User: The target is the 3-deoxy-D-manno-octulosonate 8-phosphate phosphatase KdsC from Deferribacterales.

Target sequence: MIKYIFLDVDGVLTDGAIIYSEKHGEIKNFHVRDGLGIKLAQKLGYELFILTGRDSKVTEFRCLELGIENIYQGLSDKVAEYEKIKSRYGFIDEDAAYIGDDINDIALLKKVGFSATVSDAPEYVKDVVDMVVPIEGGKGAVRYFIEEIIKRNGQWEKVLDIY

Starting nanobody, numbered sequentially along the chain: QVQLQESGGGLVQAGGSLRLSCAVSGSIFRFPRVGWYRQAPGKQREFVASIFPSGRTRYRDSVKGRFTISRDNAKNTVYLQMNSLKPEDTAVYYCNALKPATRETGGSVDYWGQGTQVTVSS

A model of the two together, with the target as the first chain:
């Protein structure tokens, strides 16, 4: 049963655009629907993790705002970090899900028990995942991914009781 | 580099309480993320509780409401107050500090204490 949900940031929670501001530095466009989905998963007892190769204060701010404290940035090897987390929490690959969008996600996408990518990901990423979310990165794709996990675990009725 | 020393383990009857301490040294600017993990014989290590630099806390479901993690920044010490102990809580308890990834490390760095035994008799 999936309990540990791992999220990429750029191209997944965002549309992958790099936007700079003179006053605020980097700007990222997150989606409100993903935010509610993340909050819902946490209320249902799922553990949420951020794995990203970039190091961004904007990402940290957004994650903390949503109650995600398991934030892993600046990673050169997402699989190595995932293995550390797996050992720390004592779960197996079949308990984990990951959504990523690019070449550097392929190794982890192949390893987790349930893998997904976004509709605007390259075909060679789509070819290795269990599910291609029919939504582009930054447009609510993570919300869809989370809802599908909840449904596959048979917990969707709990969602309707909460709201 | 971070060094961790656990203390406070021991033998206690079911329903009893223990307080574990984790003294953290080598922290320069900010108290790191610190967590408690446990391992029973023949089982994989499992998460128990953590306290983040923000002060937020997280708990394994089976200990929520019974265990409380806290931090004393003046003493550089993290505590795990364990109430209403059950035989299934018997394990070696490890303290862990986590330093964030840097460009140099490319991944987070774990620092582990040596562990302290908790035994809950029925």

Expert: All structures and binding effects discussed here are computed, not measured.

User: The first candidate combines R33F in CDR1 with F52R in CDR2. The binder's Arg33 hydrogen-bonds to target Asn70, Tyr72 and Tyr89 and lies near the like-charged Arg88, while its Phe52 rests against target Glu69. What happens?

Expert: The pair is predicted to weaken binding greatly, so the starting design remains the running best. No reliable pose emerges. Losing both hydrogen bonds and aromatic packing may be responsible, but the two mutations cannot be judged separately.

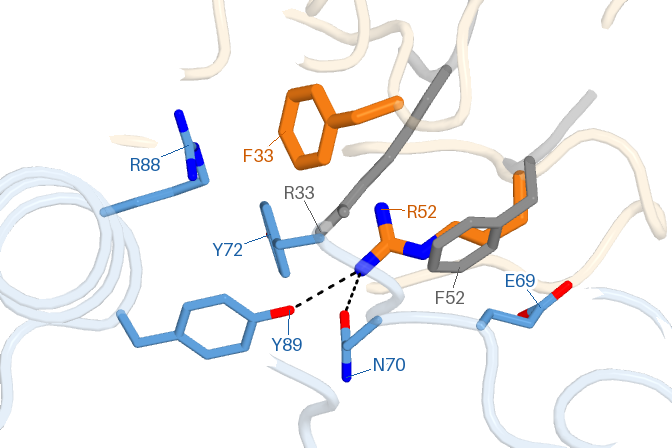
R33F and F52R near target Glu69, Asn70, Tyr72, Arg88 and Tyr89, with old side chains gray, new ones orange and target residues blue. Dashes in these pictures mark polar contacts in a single prediction; a bond that most other predictions lack is treated as absent in the text.

User: What about D110Y in CDR3? The binder's Asp110 forms a salt bridge with target Arg88.

Expert: Predicted affinity is far lower, and the binder has no dependable placement. Tyrosine is bulky and neutral, so it probably cannot replace a carboxylate as the arginine's partner.

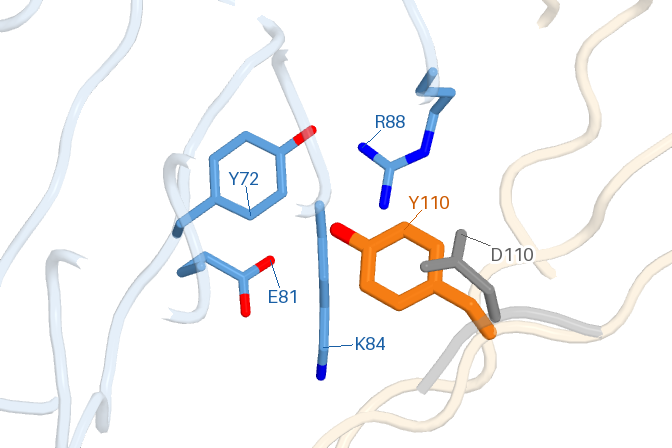
D110Y overlaid on the earlier pose, near target Lys84 and Arg88.

User: Next is S108N, also in CDR3. Ser108 sits against target Tyr72, hydrogen-bonds to Glu81 and uses its backbone to bond with Glu81 and Lys84.

Expert: Computed binding goes down sharply, with no trustworthy pose. Asparagine is still polar, but its larger amide may not fit where the backbone approaches the target helix so closely.

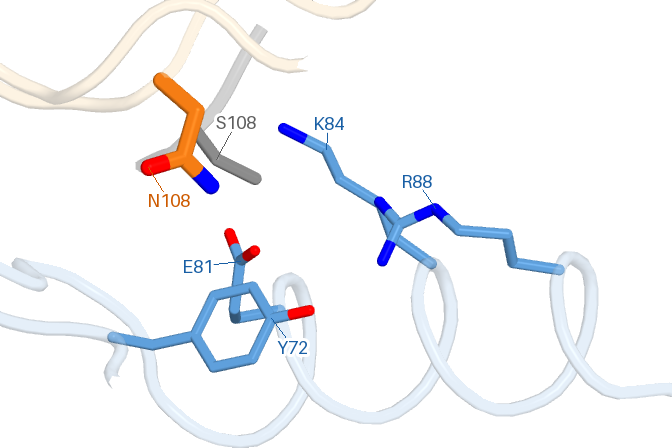
S108N overlaid on the earlier pose, near target Tyr72, Glu81 and Lys84.

User: How does D110P fare, replacing the aspartate that pairs with target Arg88?

Expert: It comes out far behind in the prediction, and its placement is uncertain. Proline restricts the backbone, but what it shares with tyrosine is the missing negative charge, which points to the salt bridge mattering in this design.

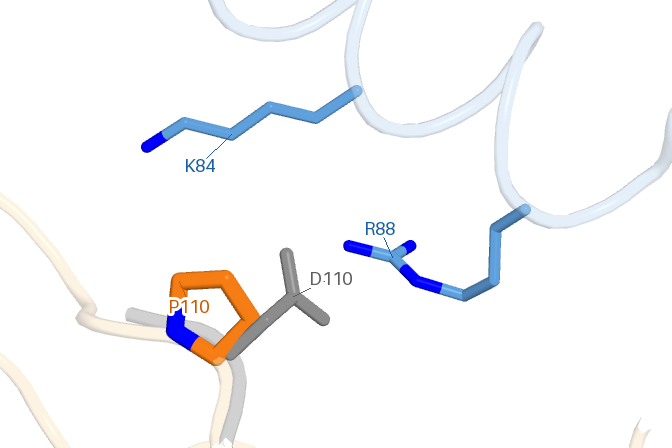
D110P overlaid on the earlier pose, near target Lys84 and Arg88.

User: And S108H, at the serine that touches target Tyr72, Glu81 and Lys84?

Expert: This mutation is expected to hurt badly. No convincing complex forms. Like asparagine, histidine can hydrogen-bond but needs more room than serine, so size is the likely problem.

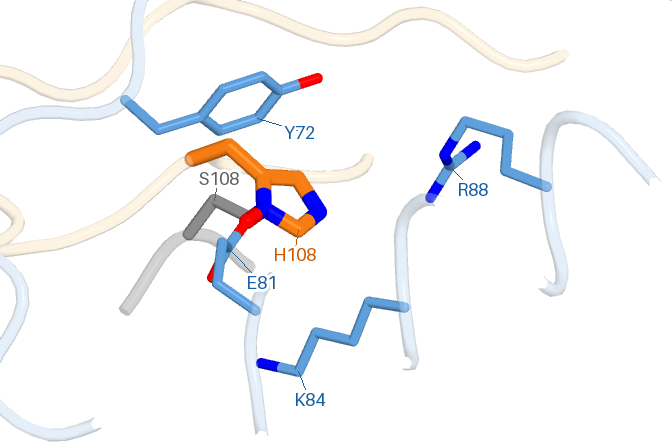
S108H with target Tyr72, Glu81, Lys84 and Arg88.

User: A101P changes a CDR3 alanine that only grazes target Gln73, Gly74 and Leu75. What is the result?

Expert: It is predicted to strengthen binding and becomes the running best. Pro101 packs against target Tyr72, Gln73 and Leu75. Its ring probably supplies nonpolar surface where alanine falls short, and it may also stiffen the loop in a suitable shape.

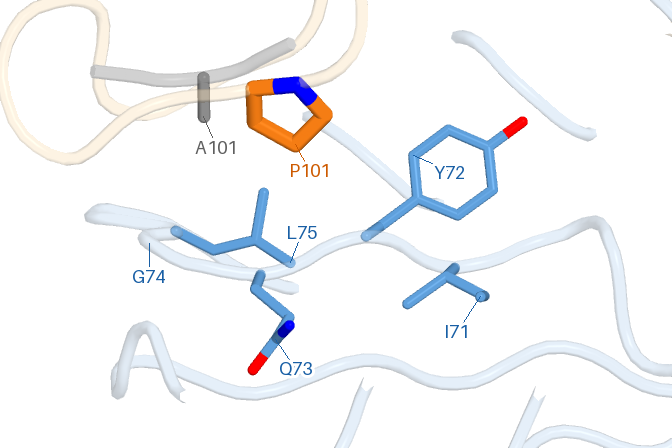
A101P with target Tyr72, Gln73, Gly74 and Leu75.

User: With Pro101 in place, what does G106H do? Gly106 in CDR3 hydrogen-bonds through its backbone to target Ser76, including a bond between the two main chains.

Expert: Predicted affinity is much lower. His106 merely brushes target Gly74, Leu75 and Ser76, the backbone bonds disappear, and the binder's Pro101 loses its packing with target Gln73. Glycine's lack of a side chain probably lets the main chains meet.

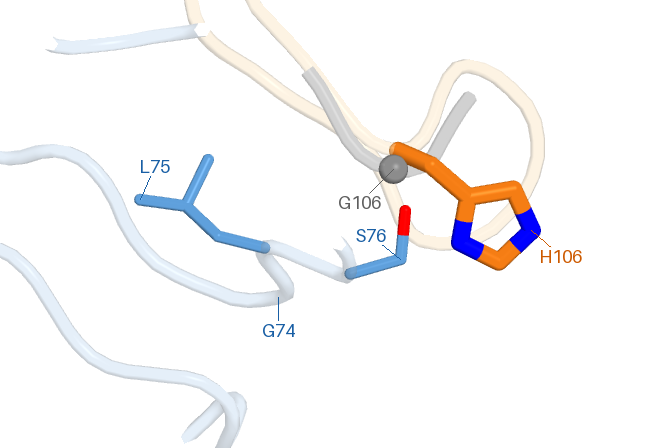
G106H with target Gly74, Leu75 and Ser76.

User: Now consider R33M. In the running best, the binder's Arg33 hydrogen-bonds to target Asn70.

Expert: Computed binding goes up, and Met33 joins Pro101 in the running best. Methionine makes only light contact with target Arg88 and Tyr89, so new packing hardly explains the gain. Removing a positive charge near Arg88 may outweigh the lost hydrogen bond. Phe33 removes that charge too, but it is bulkier and comes paired with F52R.

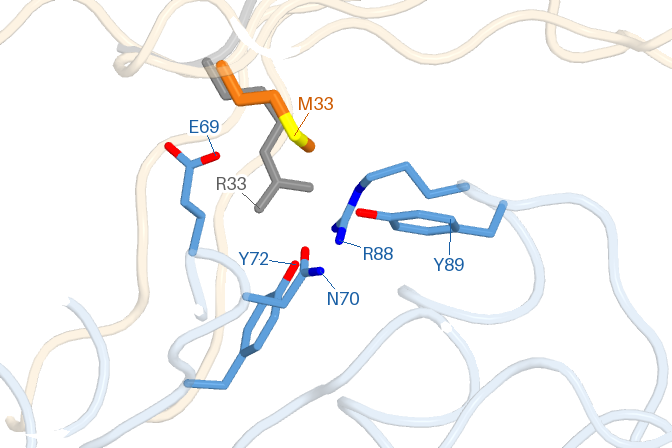
R33M with target Asn70, Arg88 and Tyr89.

User: The next candidate pairs R30S in CDR1 with R103A in CDR3. Arg30 forms a salt bridge with target Glu60, and Arg103 lies against target Asp55.

Expert: Predicted affinity is about the same, and neither mutation is kept. Ser30 has no lasting contact, and Ala103 just skims target Asp55 and Gly74. Meanwhile the binder's Met33 settles against target Arg88 and Tyr89, and its Phe52 against Asn70. Either the two arginines contribute little or the new packing offsets their loss.

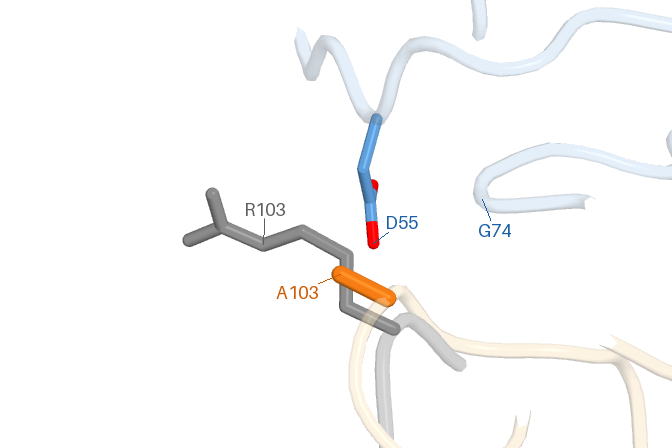
R103A with target Asp55 and Gly74.

User: What about G107E with S108R? Gly107 in CDR3 lightly touches target Leu75, Glu81 and Lys84. Ser108 packs against Tyr72 and here hydrogen-bonds to Glu81, Lys84 and Arg88.

Expert: Together they are expected to hurt severely, and no reliable pose is found. Two long, charged side chains probably crowd a stretch that lies close to the target, though this candidate cannot separate their effects.

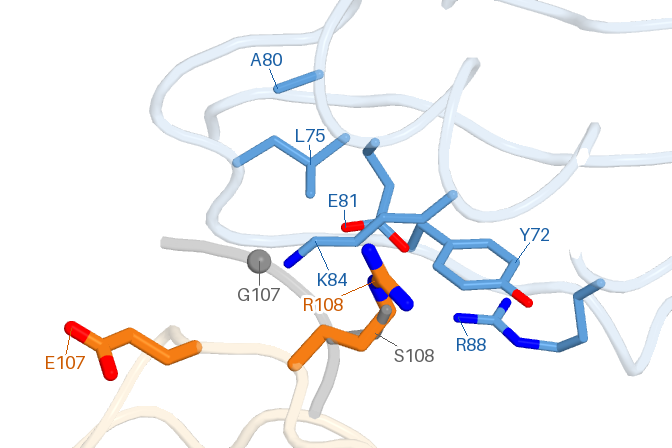
G107E and S108R overlaid on the earlier pose, near target Tyr72, Leu75, Glu81 and Lys84.

User: P101A restores the original alanine while keeping Met33. Pro101 currently packs against target Tyr72, Gln73 and Leu75.

Expert: The reversion comes out far behind in the prediction, so proline stays. Ala101 only grazes target Gln73 and Leu75, and new packing between the binder's Phe52 and target Asn70 does not compensate. This supports the idea that proline's ring matters here.

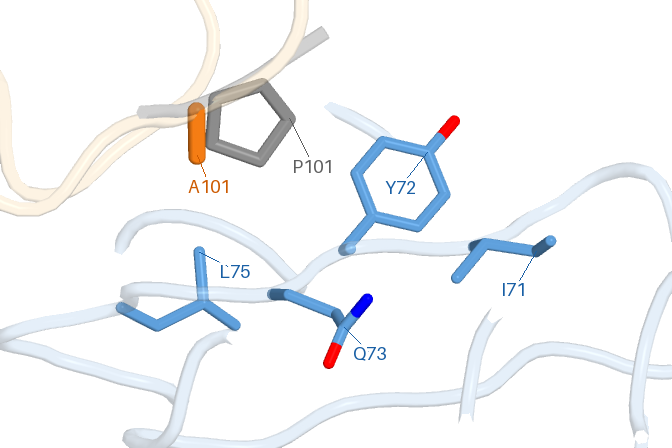
P101A with target Tyr72, Gln73 and Leu75.

User: How about G106R, at the glycine whose backbone bonds to target Ser76?

Expert: Computed binding drops steeply, leaving no credible pose. As with histidine, a large side chain probably prevents the close approach those backbone bonds require.

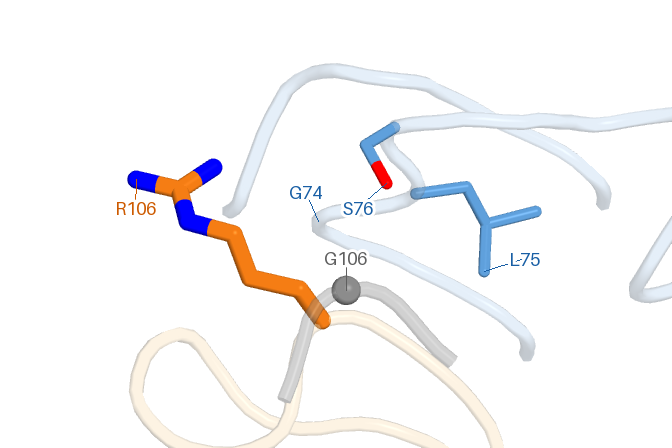
G106R with target Gly74, Leu75 and Ser76.

User: R58H is in CDR2, where Arg58 now leans on target Tyr89. What follows?

Expert: It is predicted to weaken binding greatly. Yet His58 still packs against Tyr89, and both touches and hydrogen-bonds to target Glu47. Elsewhere, the binder's framework Phe47 gains packing with target Arg88, while its Arg30 loses the salt bridge to target Glu60. These contacts do not explain so large a drop.

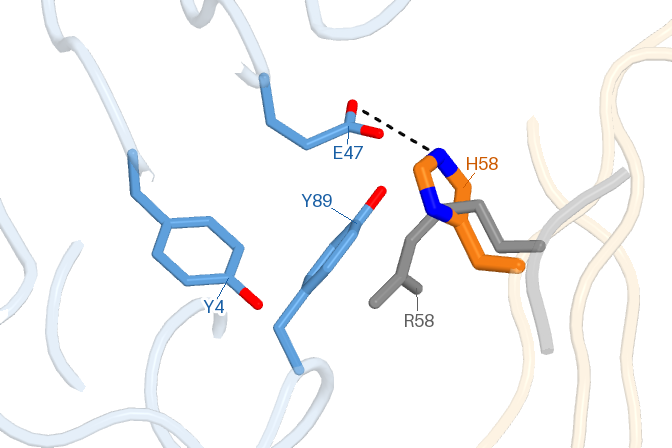
R58H with target Tyr4, Glu47 and Tyr89.

User: P32N and M33E come together in CDR1. Pro32 has no persistent target contact, and Met33 lightly touches target Arg88 and Tyr89.

Expert: Predicted affinity is higher, and both mutations enter the running best alongside Pro101. Asn32 brushes target Glu69, Ile71 and Tyr72, and Glu33 brushes Asn70, Arg88 and Tyr89. The binder's Arg30 loses its bridge to target Glu60. A negative charge near Arg88 may be favorable, although no salt bridge appears, and replacing Pro32 may relax the loop. Neither mutation can take the credit alone.

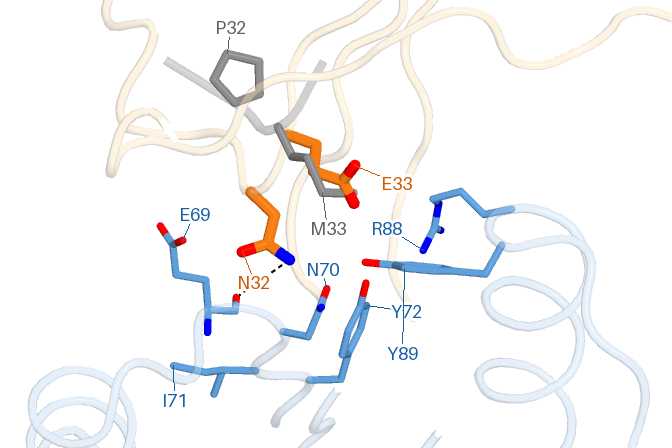
P32N and M33E with target Glu69, Asn70, Tyr72, Arg88 and Tyr89.

User: What does S108R do by itself on this design? Ser108 still packs against target Tyr72 and bonds to Glu81 and Lys84.

Expert: Computed binding goes far down, without a dependable pose. Arginine could in principle pair with target Glu81, but Lys84 and Arg88 are also nearby. With asparagine and histidine faring poorly too, limited space is the simplest shared explanation.

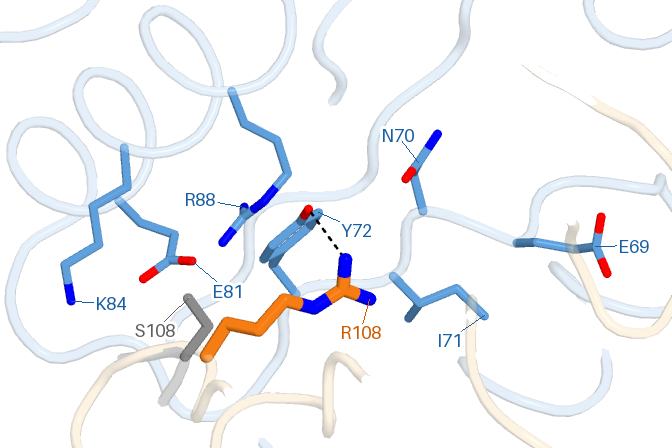
S108R with target Tyr72, Glu81, Lys84 and Arg88.

User: Another candidate combines P53Y in CDR2 with G106N. Pro53 is in faint contact with target Glu69, and Gly106 makes its backbone bonds to target Ser76.

Expert: The combination is expected to hurt considerably. Tyr53 finds no steady partner. Asn106 hydrogen-bonds to target Ser76, but the backbone bonds are gone. The binder's Ser54 trades its backbone bond to target Glu69 for packing, and its Pro101 loses its packing with Gln73. This fits a need for glycine at 106, although P53Y may contribute.

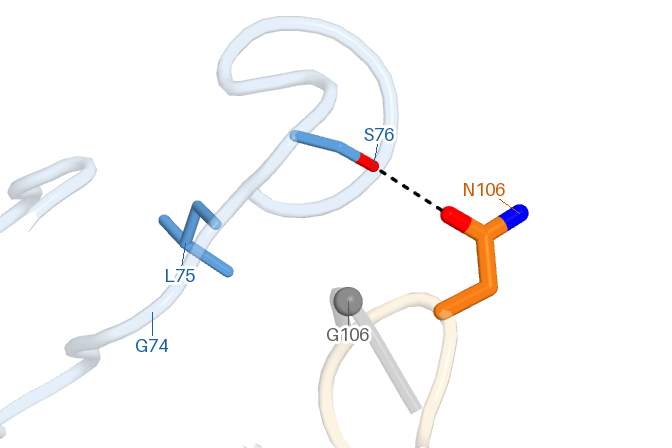
G106N with target Gly74, Leu75 and Ser76.

User: And T102L in CDR3? Thr102 just skims target Gln73 and Gly74.

Expert: Predicted affinity is far lower. Leu102 keeps only a faint contact with Gly74, a change too small to account for the result. Threonine might help shape the loop, but that is speculation.

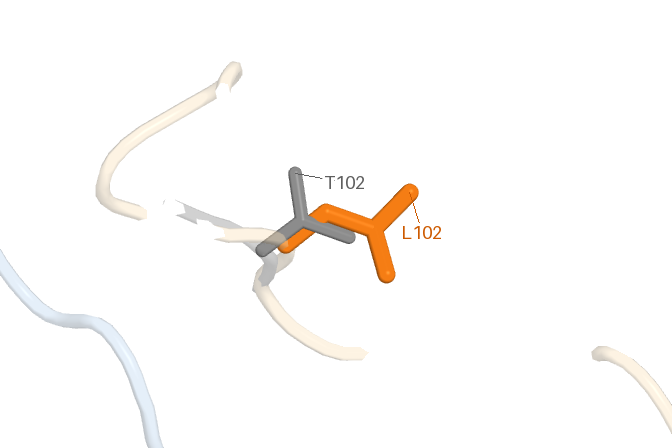
T102L, with no target residue close enough to be drawn.

User: What about L98Y with P101I, both in CDR3? Leu98 packs against target Arg88, and Pro101 against Tyr72, Gln73 and Leu75.

Expert: They are predicted to weaken binding greatly, and no reliable complex emerges. Tyrosine may crowd Arg88, and isoleucine, though nonpolar, lacks proline's backbone constraint. Either or both could be responsible.

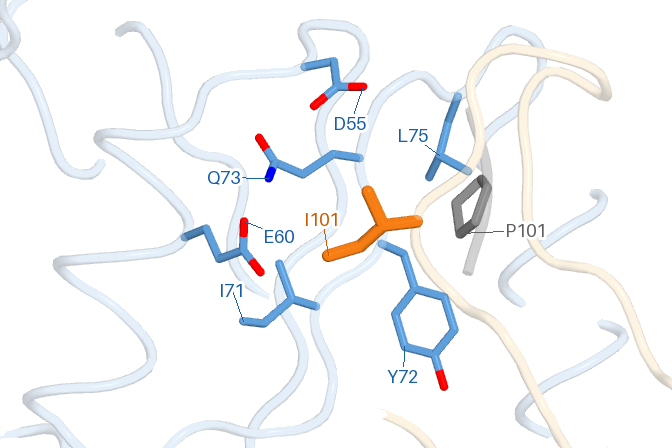
P101I with target Tyr72, Gln73 and Leu75.

User: Which design is best overall, and what does this target want from a binder?

Expert: The best design carries P32N, M33E and A101P. It comes out far ahead of the start in the prediction, with a confidently modelled interface.

Its sequence: QVQLQESGGGLVQAGGSLRLSCAVSGSIFRFNEVGWYRQAPGKQREFVASIFPSGRTRYRDSVKGRFTISRDNAKNTVYLQMNSLKPEDTAVYYCNALKPPTRETGGSVDYWGQGTQVTVSS

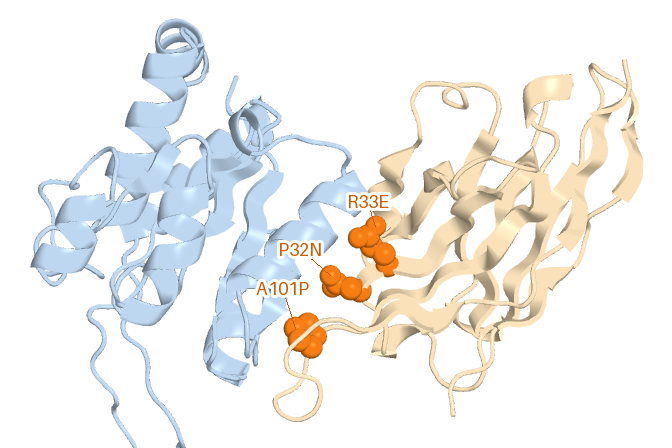
The whole final complex, with the target pale blue, the binder pale orange and side chains that differ from the start as orange spheres.

The predictions favor a closely fitted CDR3. On the binder, that means proline at 101 against target Tyr72, Gln73 and Leu75, glycine at 106 for backbone bonds to Ser76, and a small serine at 108 beside Tyr72, Glu81 and Lys84. Leu98 packs against target Arg88. Asp110 is worth keeping, although its initial salt bridge to Arg88 is not among the final contacts, and so is Thr102, for unclear reasons.

In CDR2, the binder's Phe52 packs against target Glu69 and Asn70, Ser54 hydrogen-bonds to Glu69, and Arg56 forms salt bridges with Glu47 and Glu69. Arg58 rests on target Tyr89 and is favored over histidine. At binder position 33, near target Arg88, the predictions prefer methionine to arginine, and prefer glutamate paired with Asn32 further still.

They argue against larger side chains at binder positions 106 and 108, against giving up Pro101, and against a positive charge at 33.